# Residue replacements in a minibinder against a plasmid stabilization system protein

The target is a plasmid stabilization system protein, or possibly one domain of it.

Target sequence: MARIAWTKSAAKQLLKIDTRYRKPITQKVSELTSFPDVNLDLKKLFGNGGDYRLRVGDYRIIFNLIDGEPVVIEITRIARRTSKTW

Starting binder sequence: MKKIRKFLKMARKLVKIAEKADEKEFDKVLQKYLQVLKILSNLFGNELKKIEKKEKKGKKKEAKKAKKEYLKLEKEFKKFSQKMIDLIDYFAQ

A model of the two together, with the target as the first chain:
């Protein structure tokens, strides 16, 4: 099973999310411990050194894999779709 | 609300440790805080569902009392999380 770790930047982003929206994010991220055997909205990103994107509602969660025993899933960024990008 | 108060006490302890920590200790405490935050986020979500059920059943006085306490505890949780944010910013400089 993989282990979850958060960068300081990603941790700050999580801490700023309202309590009402945080639960689905933390639950879906915790399901990554079964990676790659997961039923999650995942996409591998091209040209970013093997980063992945997890989608949870309007949030995009970026993580990479750090080889080891266990493999570490490092959460590096949380982003929300904003009206400015439309 | 007993479980929420229990884990808020744990969050408070972690913040106090983090305020005295060097950067290596802070990194470890931060990961522990995020584990407690996951538990609290689940407990707050469940409590909100219970309040919504009371409102649907017409139990308006009970729902209002529960919501008032929910908001009080959520404010405390946000205060602890803001202290952790401030520490992240401190160590990023």
């Amino acid at each position: 099973m993989a282990r979850i770790a958060w960068t300081k930047s990603a941790a700050k982003q999580l801490l700023k999310i309202d309590t009402r929206y945080r639960k689905p994010i933390t639950q879906k991220v915790s399901e990554l411990t079964s990676f790659p055997d997961v039923n999650l909205d995942l996409k591998k990103l091209f040209g970013n050194g093997g980063d992945y994107r997890l989608r949870v509602g309007d949030y995009r969660i970026i993580f990479n894999l750090i080889d080891g025993e266990p493999v570490v899933i490092e959460i590096t960024r949380i982003a929300r779709r904003t009206s400015k990008t439309w | 609300m007993k479980k929420i108060r229990k884990f808020l006490k744990m969050a408070r302890k972690l913040v106090k440790i983090a305020e005295k920590a060097d950067e290596k200790e802070f990194d470890k405490v931060l990961q522990k805080y995020l584990q407690v935050l996951k538990i609290l986020s689940n407990l707050f979500g469940n409590e909100l569902k219970k309040i919504e059920k009371k409102e649907k059943k017409g139990k308006k006085k009970e729902a209002k009392k529960a919501k008032k306490e929910y908001l009080k505890l959520e404010k405390e949780f946000k205060k602890f999380s803001q202290k952790m944010i401030d520490l992240i910013d401190y160590f990023a400089q």

All structures and effects described here are computed predictions, and no binding has been measured.

1. The first mutant is L34I/L37K, written below in the form L34->I/L37->K. Both leucines lie in binder helix 2, where L34 rests against target W6, A11 and L15, and L37 against target L14, L15 and R22. Predicted affinity falls sharply, and the starting design remains the current lead. No reliable bound arrangement emerges. A lysine among the target's leucines and beside its R22 is a plausible cause, although the β-branched isoleucine may also fit poorly.

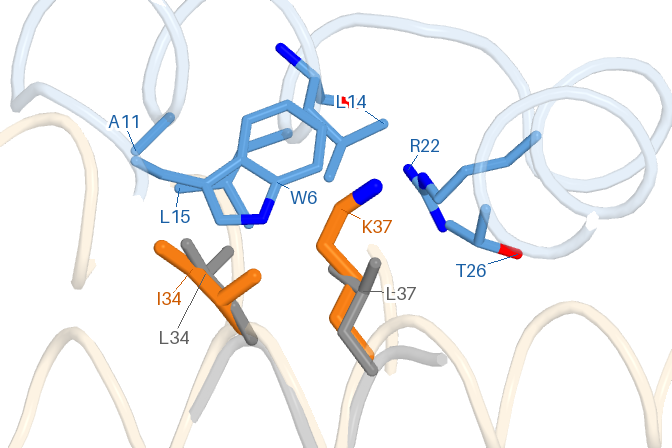
L34->I/L37->K laid onto the starting pose, with old side chains in gray, new ones in orange and target W6, A11, L14, L15, R22 and T26 in blue. The close-ups each come from a single predicted structure, whose polar contacts are dashed; the description keeps to bonds found in a majority of the models.

2. I85->A/F91->Y changes helix 3, where I85 contacts target K12, L15 and K16, and F91 only grazes target K8. The modelled interaction gets weaker, so neither replacement is kept. A85 reaches only target L15, and Y91 has no stable partner. Binder D89 gains packing against target K12, but binder F26, L30 and L34 each lose some of theirs. Shrinking the isoleucine probably leaves part of the target helix uncovered.

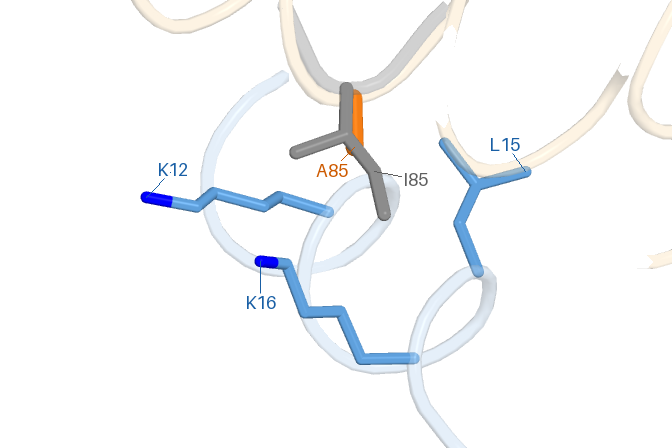
I85->A beside target K12, L15 and K16.

3. E23->F/I88->V replaces a helix 2 glutamate that forms a salt bridge with target K8 and a helix 3 isoleucine that touches target K8, A11 and K12. Predicted affinity decreases, and the current lead stands. F23 lies against target K8 without pairing its charge, and V88 no longer reaches target A11. Either loss could outweigh a new contact between binder F77 and target T19.

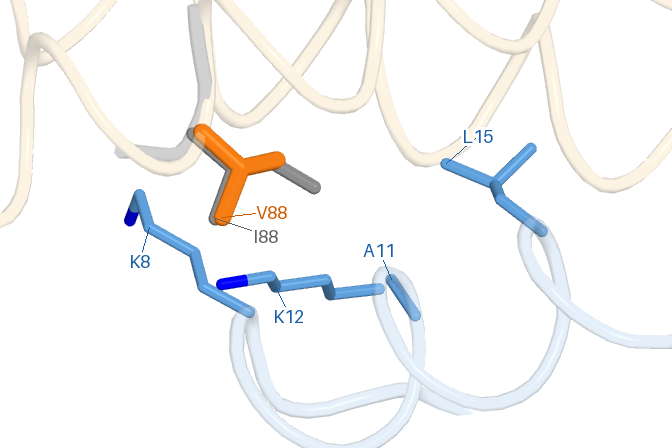
I88->V with target K8, A11, K12 and L15.

4. In helix 2, Q31->M/L48->Q alters a glutamine hydrogen-bonded to the backbone of target W6 and a leucine that brushes target R20. Predicted affinity is essentially unchanged, and the mutant is not adopted. M31 cannot make the hydrogen bond, and both new residues meet the target only marginally. Binder F77 gains target T19, while binder L30 and K38 lose target K8 and S30, respectively. The backbone hydrogen bond appears to be dispensable.

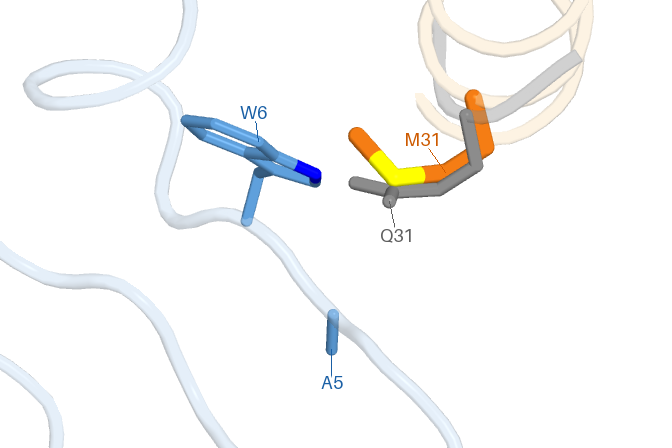
Q31->M next to target A5 and W6.

5. F26->R/L37->R places arginines in helix 2, where F26 lies along target K8 and L37 meets target L14, L15 and R22. The pair is expected to hurt binding severely and is discarded. The binder cannot be placed on the target with confidence. Both replacements trade a hydrophobic contact for a positive charge near a basic target residue, which likely combines repulsion with lost packing.

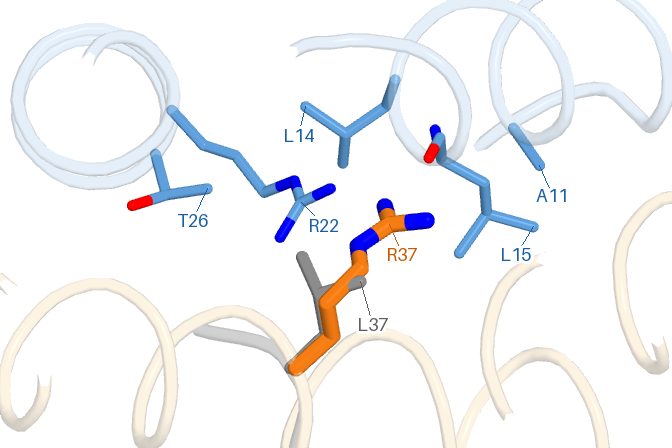
L37->R superimposed on the starting pose, near target A11, L14, L15, R22 and T26.

6. L37->P/N42->L changes the same leucine together with a helix 2 asparagine that hydrogen-bonds to target K23 and Q27. The modelled interaction gets much weaker, leaving the current lead in place. The complex is too uncertain for its contacts to be read. Proline lacks a backbone amide hydrogen and may distort the helix, while a leucine side chain cannot supply the asparagine's hydrogen bonds.

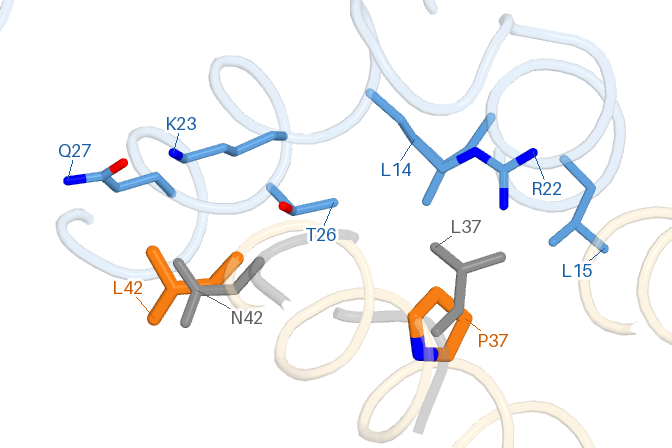
L37->P/N42->L with target L14, L15, R22, K23, T26 and Q27.

7. L34->Q/K38->F acts on helix 2, where L34 covers target W6, A11 and L15, and K38 rests on target T26 and S30. Predicted affinity falls, and both replacements are dropped. Q34 keeps target W6 and A11 but loses L15, F38 contacts target W6, T26 and V29, and binder Q31 gains packing on target W6. The cost may come from a polar amide in a hydrophobic site or from accommodating the ring.

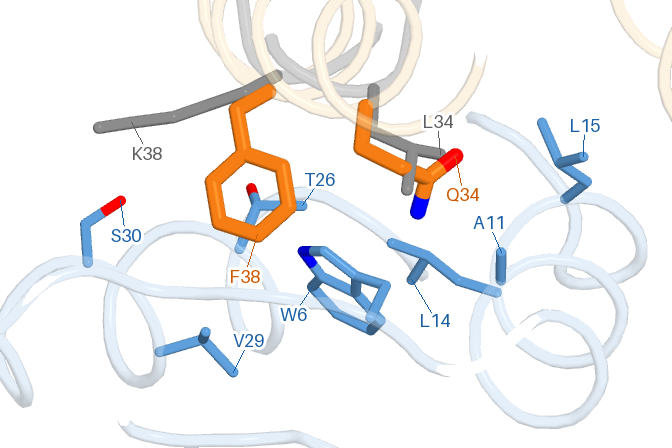
L34->Q/K38->F among target W6, A11, L14, L15, T26, V29 and S30.

8. L37->F/E74->D enlarges the leucine facing target L14, L15 and R22 and shortens a helix 3 glutamate. That glutamate packs against and hydrogen-bonds to target T19, close to the like charge of target D18. Predicted affinity decreases, so the current lead is retained. F37 keeps the leucine's partners and adds target T26, and D74 holds target T19 without approaching D18. Binder L30 and K38 lose target K8 and S30, respectively, suggesting that the larger ring displaces helix 2.

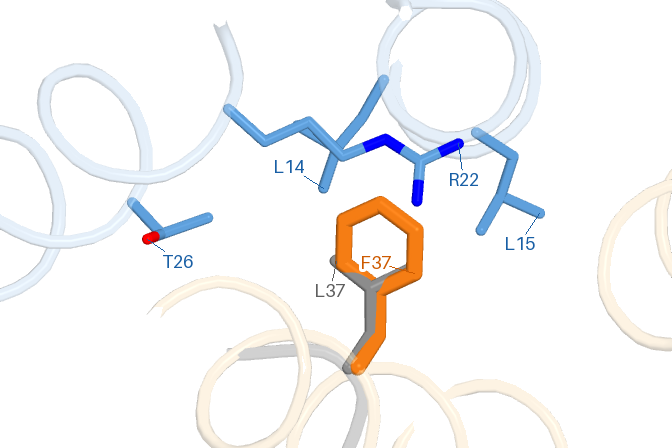
L37->F facing target L14, L15, R22 and T26.

9. F7->H/E74->D pairs the same shortening near target D18 and T19 with a change at helix 1 residue F7, which has no persistent target contact. Predicted affinity rises, and this mutant becomes the current lead. H7 also stays out of the interface. D74 keeps the hydrogen bond to target T19 and avoids target D18, while binder F77 takes over the packing on T19. Relief of charge repulsion is a likely reason, which would point to F37 as the liability in mutant 8, but a contribution from H7 cannot be excluded.

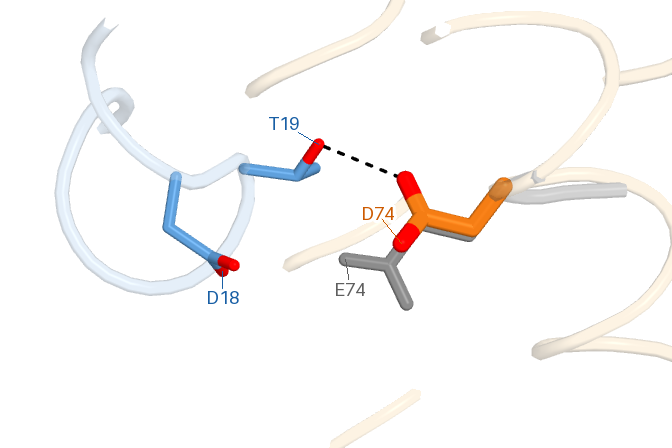
E74->D beside target D18 and T19.

10. K49->E/S81->D introduces two acids. K49 in helix 2 sits near the like charge of target K23, and S81 in helix 3 just reaches target L15. The modelled interaction gets stronger, and both replacements join the current lead. E49 forms a salt bridge with target K23, and D81 forms one with target R22 while resting against target L15, which binder L34 no longer contacts. Better charge complementarity probably explains the gain, though the share of each acid is unresolved.

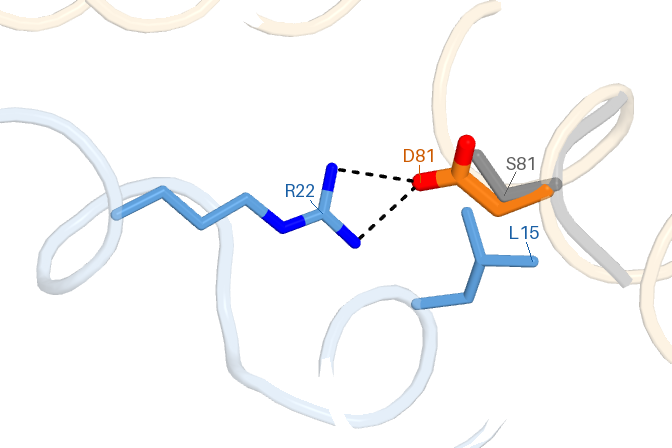
S81->D with target L15 and R22.

11. D27->T/Y70->A replaces a helix 2 aspartate salt-bridged to target K8 and a helix 3 tyrosine that skims target R20. The combination is expected to hurt binding and is not carried forward. T27 hardly reaches target K8, and A70 makes no lasting contact. Binder F26 and F44 also lose target K8 and T19, respectively, although binder L48 gains target R20. The missing salt bridge is a plausible cause, but removing the tyrosine may also loosen nearby packing.

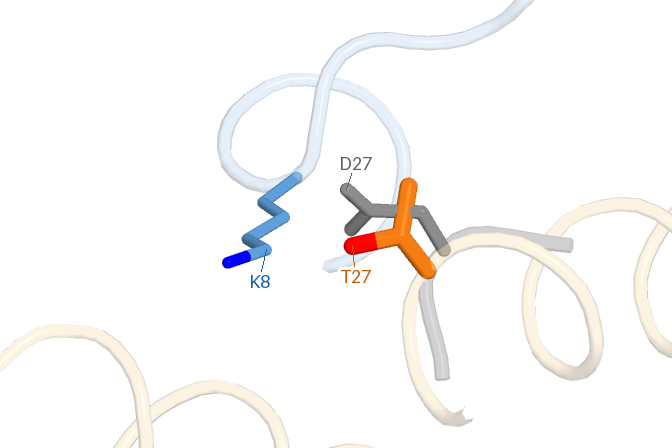
D27->T next to target K8.

12. In S41->D/I88->M, the original helix 2 serine lies against target R22, and the helix 3 isoleucine against target K8, A11 and K12. Predicted affinity falls steeply, and the current lead is unchanged. D41 forms a salt bridge with target R22 and touches K23, M88 additionally reaches target L15, and binder L37 and I85 gain packing. However, the bridge from binder E49 to target K23 disappears. Crowding of the binder's acids or a poorly fitting methionine may contribute, but the contacts do not explain so large a drop.

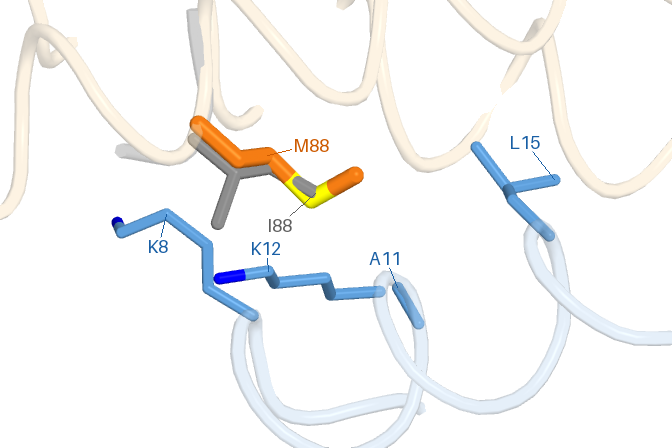
I88->M among target K8, A11, K12 and L15.

13. S41->D/K78->E again changes the serine beside target R22, now with a charge reversal at a helix 3 lysine that pairs with target D18. The modelled interaction gets weaker, and the mutant is set aside. D41 again bridges to target R22, while E78 has no stable target contact. Binder L34 and F44 lose target A11 and T19, respectively. The bridge from binder E49 to target K23 is absent in both D41 mutants, suggesting that this aspartate disturbs it. Losing the pairing with target D18 probably adds to the cost.

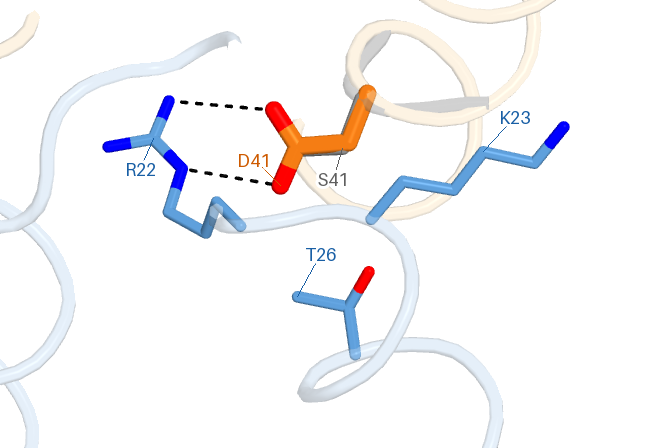
S41->D near target R22, K23 and T26.

14. Q31->A/F77->L trims the helix 2 glutamine bonded to the backbone of target W6 and the helix 3 phenylalanine lying on target T19. Predicted affinity holds about level, so the current lead is kept. A31 loses steady contact, L77 only brushes target T19 and R22, and binder L48 settles against target R20. As in mutant 4, the hydrogen bond seems to matter little, though the new packing may offset small losses.

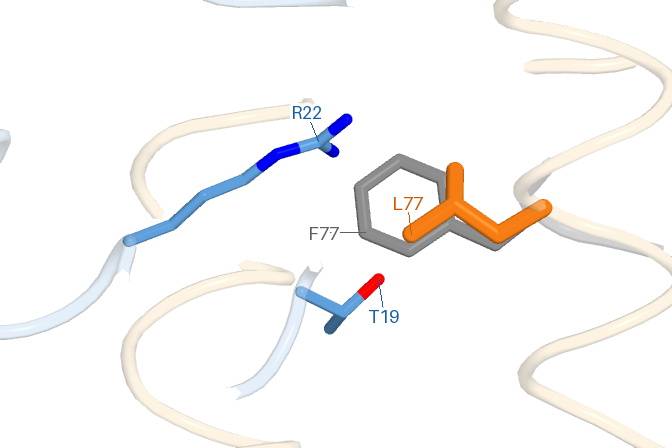
F77->L beside target T19 and R22.

15. G45->A/M84->H alters two residues with marginal contacts, G45 in helix 2 near target K23 and M84 in helix 3 near target L15. Predicted affinity decreases greatly, and neither replacement is retained. No dependable complex is obtained, and the light original contacts do not account for the result. There may be no room for a methyl group at position 45, or histidine may disrupt hydrophobic packing around position 84.

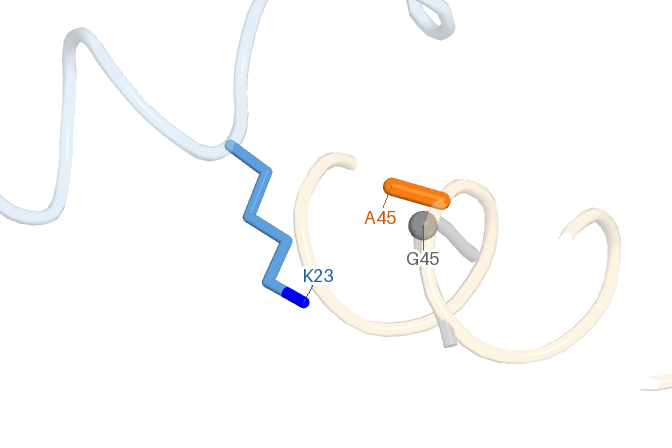
G45->A laid onto the current lead's pose, next to target K23.

16. E23->A/L34->V shortens two helix 2 residues, the glutamate paired with target K8 and the leucine that now contacts target W6 and A11. The modelled interaction is about as strong as before, and the current lead stays. A23 leaves the interface, and V34 keeps only target W6. Compensation may come from elsewhere: binder Q31 and L48 gain packing on target W6 and R20, respectively, and binder K38 hydrogen-bonds to target S30.

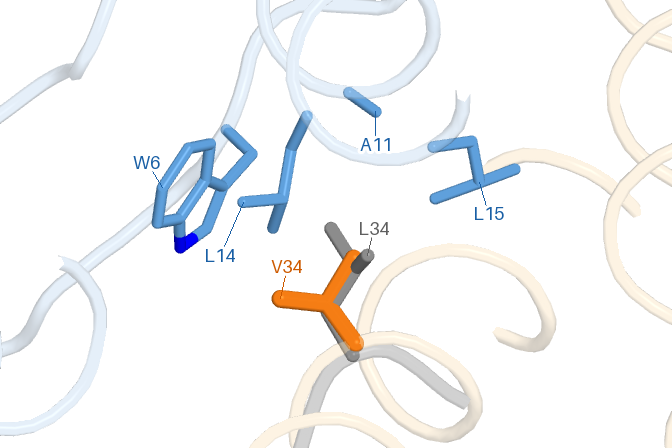
L34->V with target W6, A11, L14 and L15.

The best design overall is mutant 10, which carries F7->H/K49->E/E74->D/S81->D relative to the start. Its predicted affinity is higher than that of the starting design, and its interface is modelled with confidence.

Final binder sequence: MKKIRKHLKMARKLVKIAEKADEKEFDKVLQKYLQVLKILSNLFGNELEKIEKKEKKGKKKEAKKAKKEYLKLDKEFKKFDQKMIDLIDYFAQ

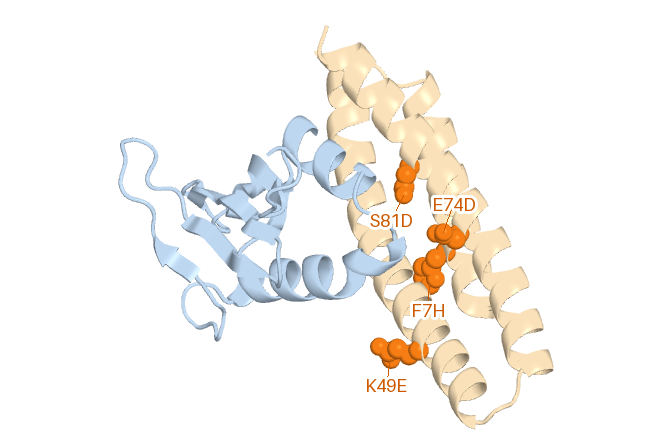
The final complex, with the target in pale blue, the binder in pale orange and the side chains of F7->H/K49->E/E74->D/S81->D as orange spheres.

For this target, the predictions favor a hydrophobic face on binder helices 2 and 3, bordered by matched charges. Binder F26, L30, Y33, L34, L37, I85 and I88 cover target W6, A11, L14 and L15 and lie along target K8 and K12. Leucine is preferred at binder position 37, since every mutant altering it fares worse, especially those with a positive charge or proline. Position 34 accepts valine in the pairing tested, and the isoleucines at 85 and 88 are best retained. Around this patch, the predictions favor binder acids at 49 and 81 opposite target K23 and R22, a short acid at 74 bonded to target T19, and lysine at 78 opposite target D18. Binder D27 and the untested D89 pair with target K8 and K12, whereas binder E23 and Q31 appear more expendable. The predictions argue against polar or charged residues at binder positions 26, 34 and 37, a further acid at 41, and the combination G45->A/M84->H. Because all replacements come in pairs, these preferences for single positions remain inferences.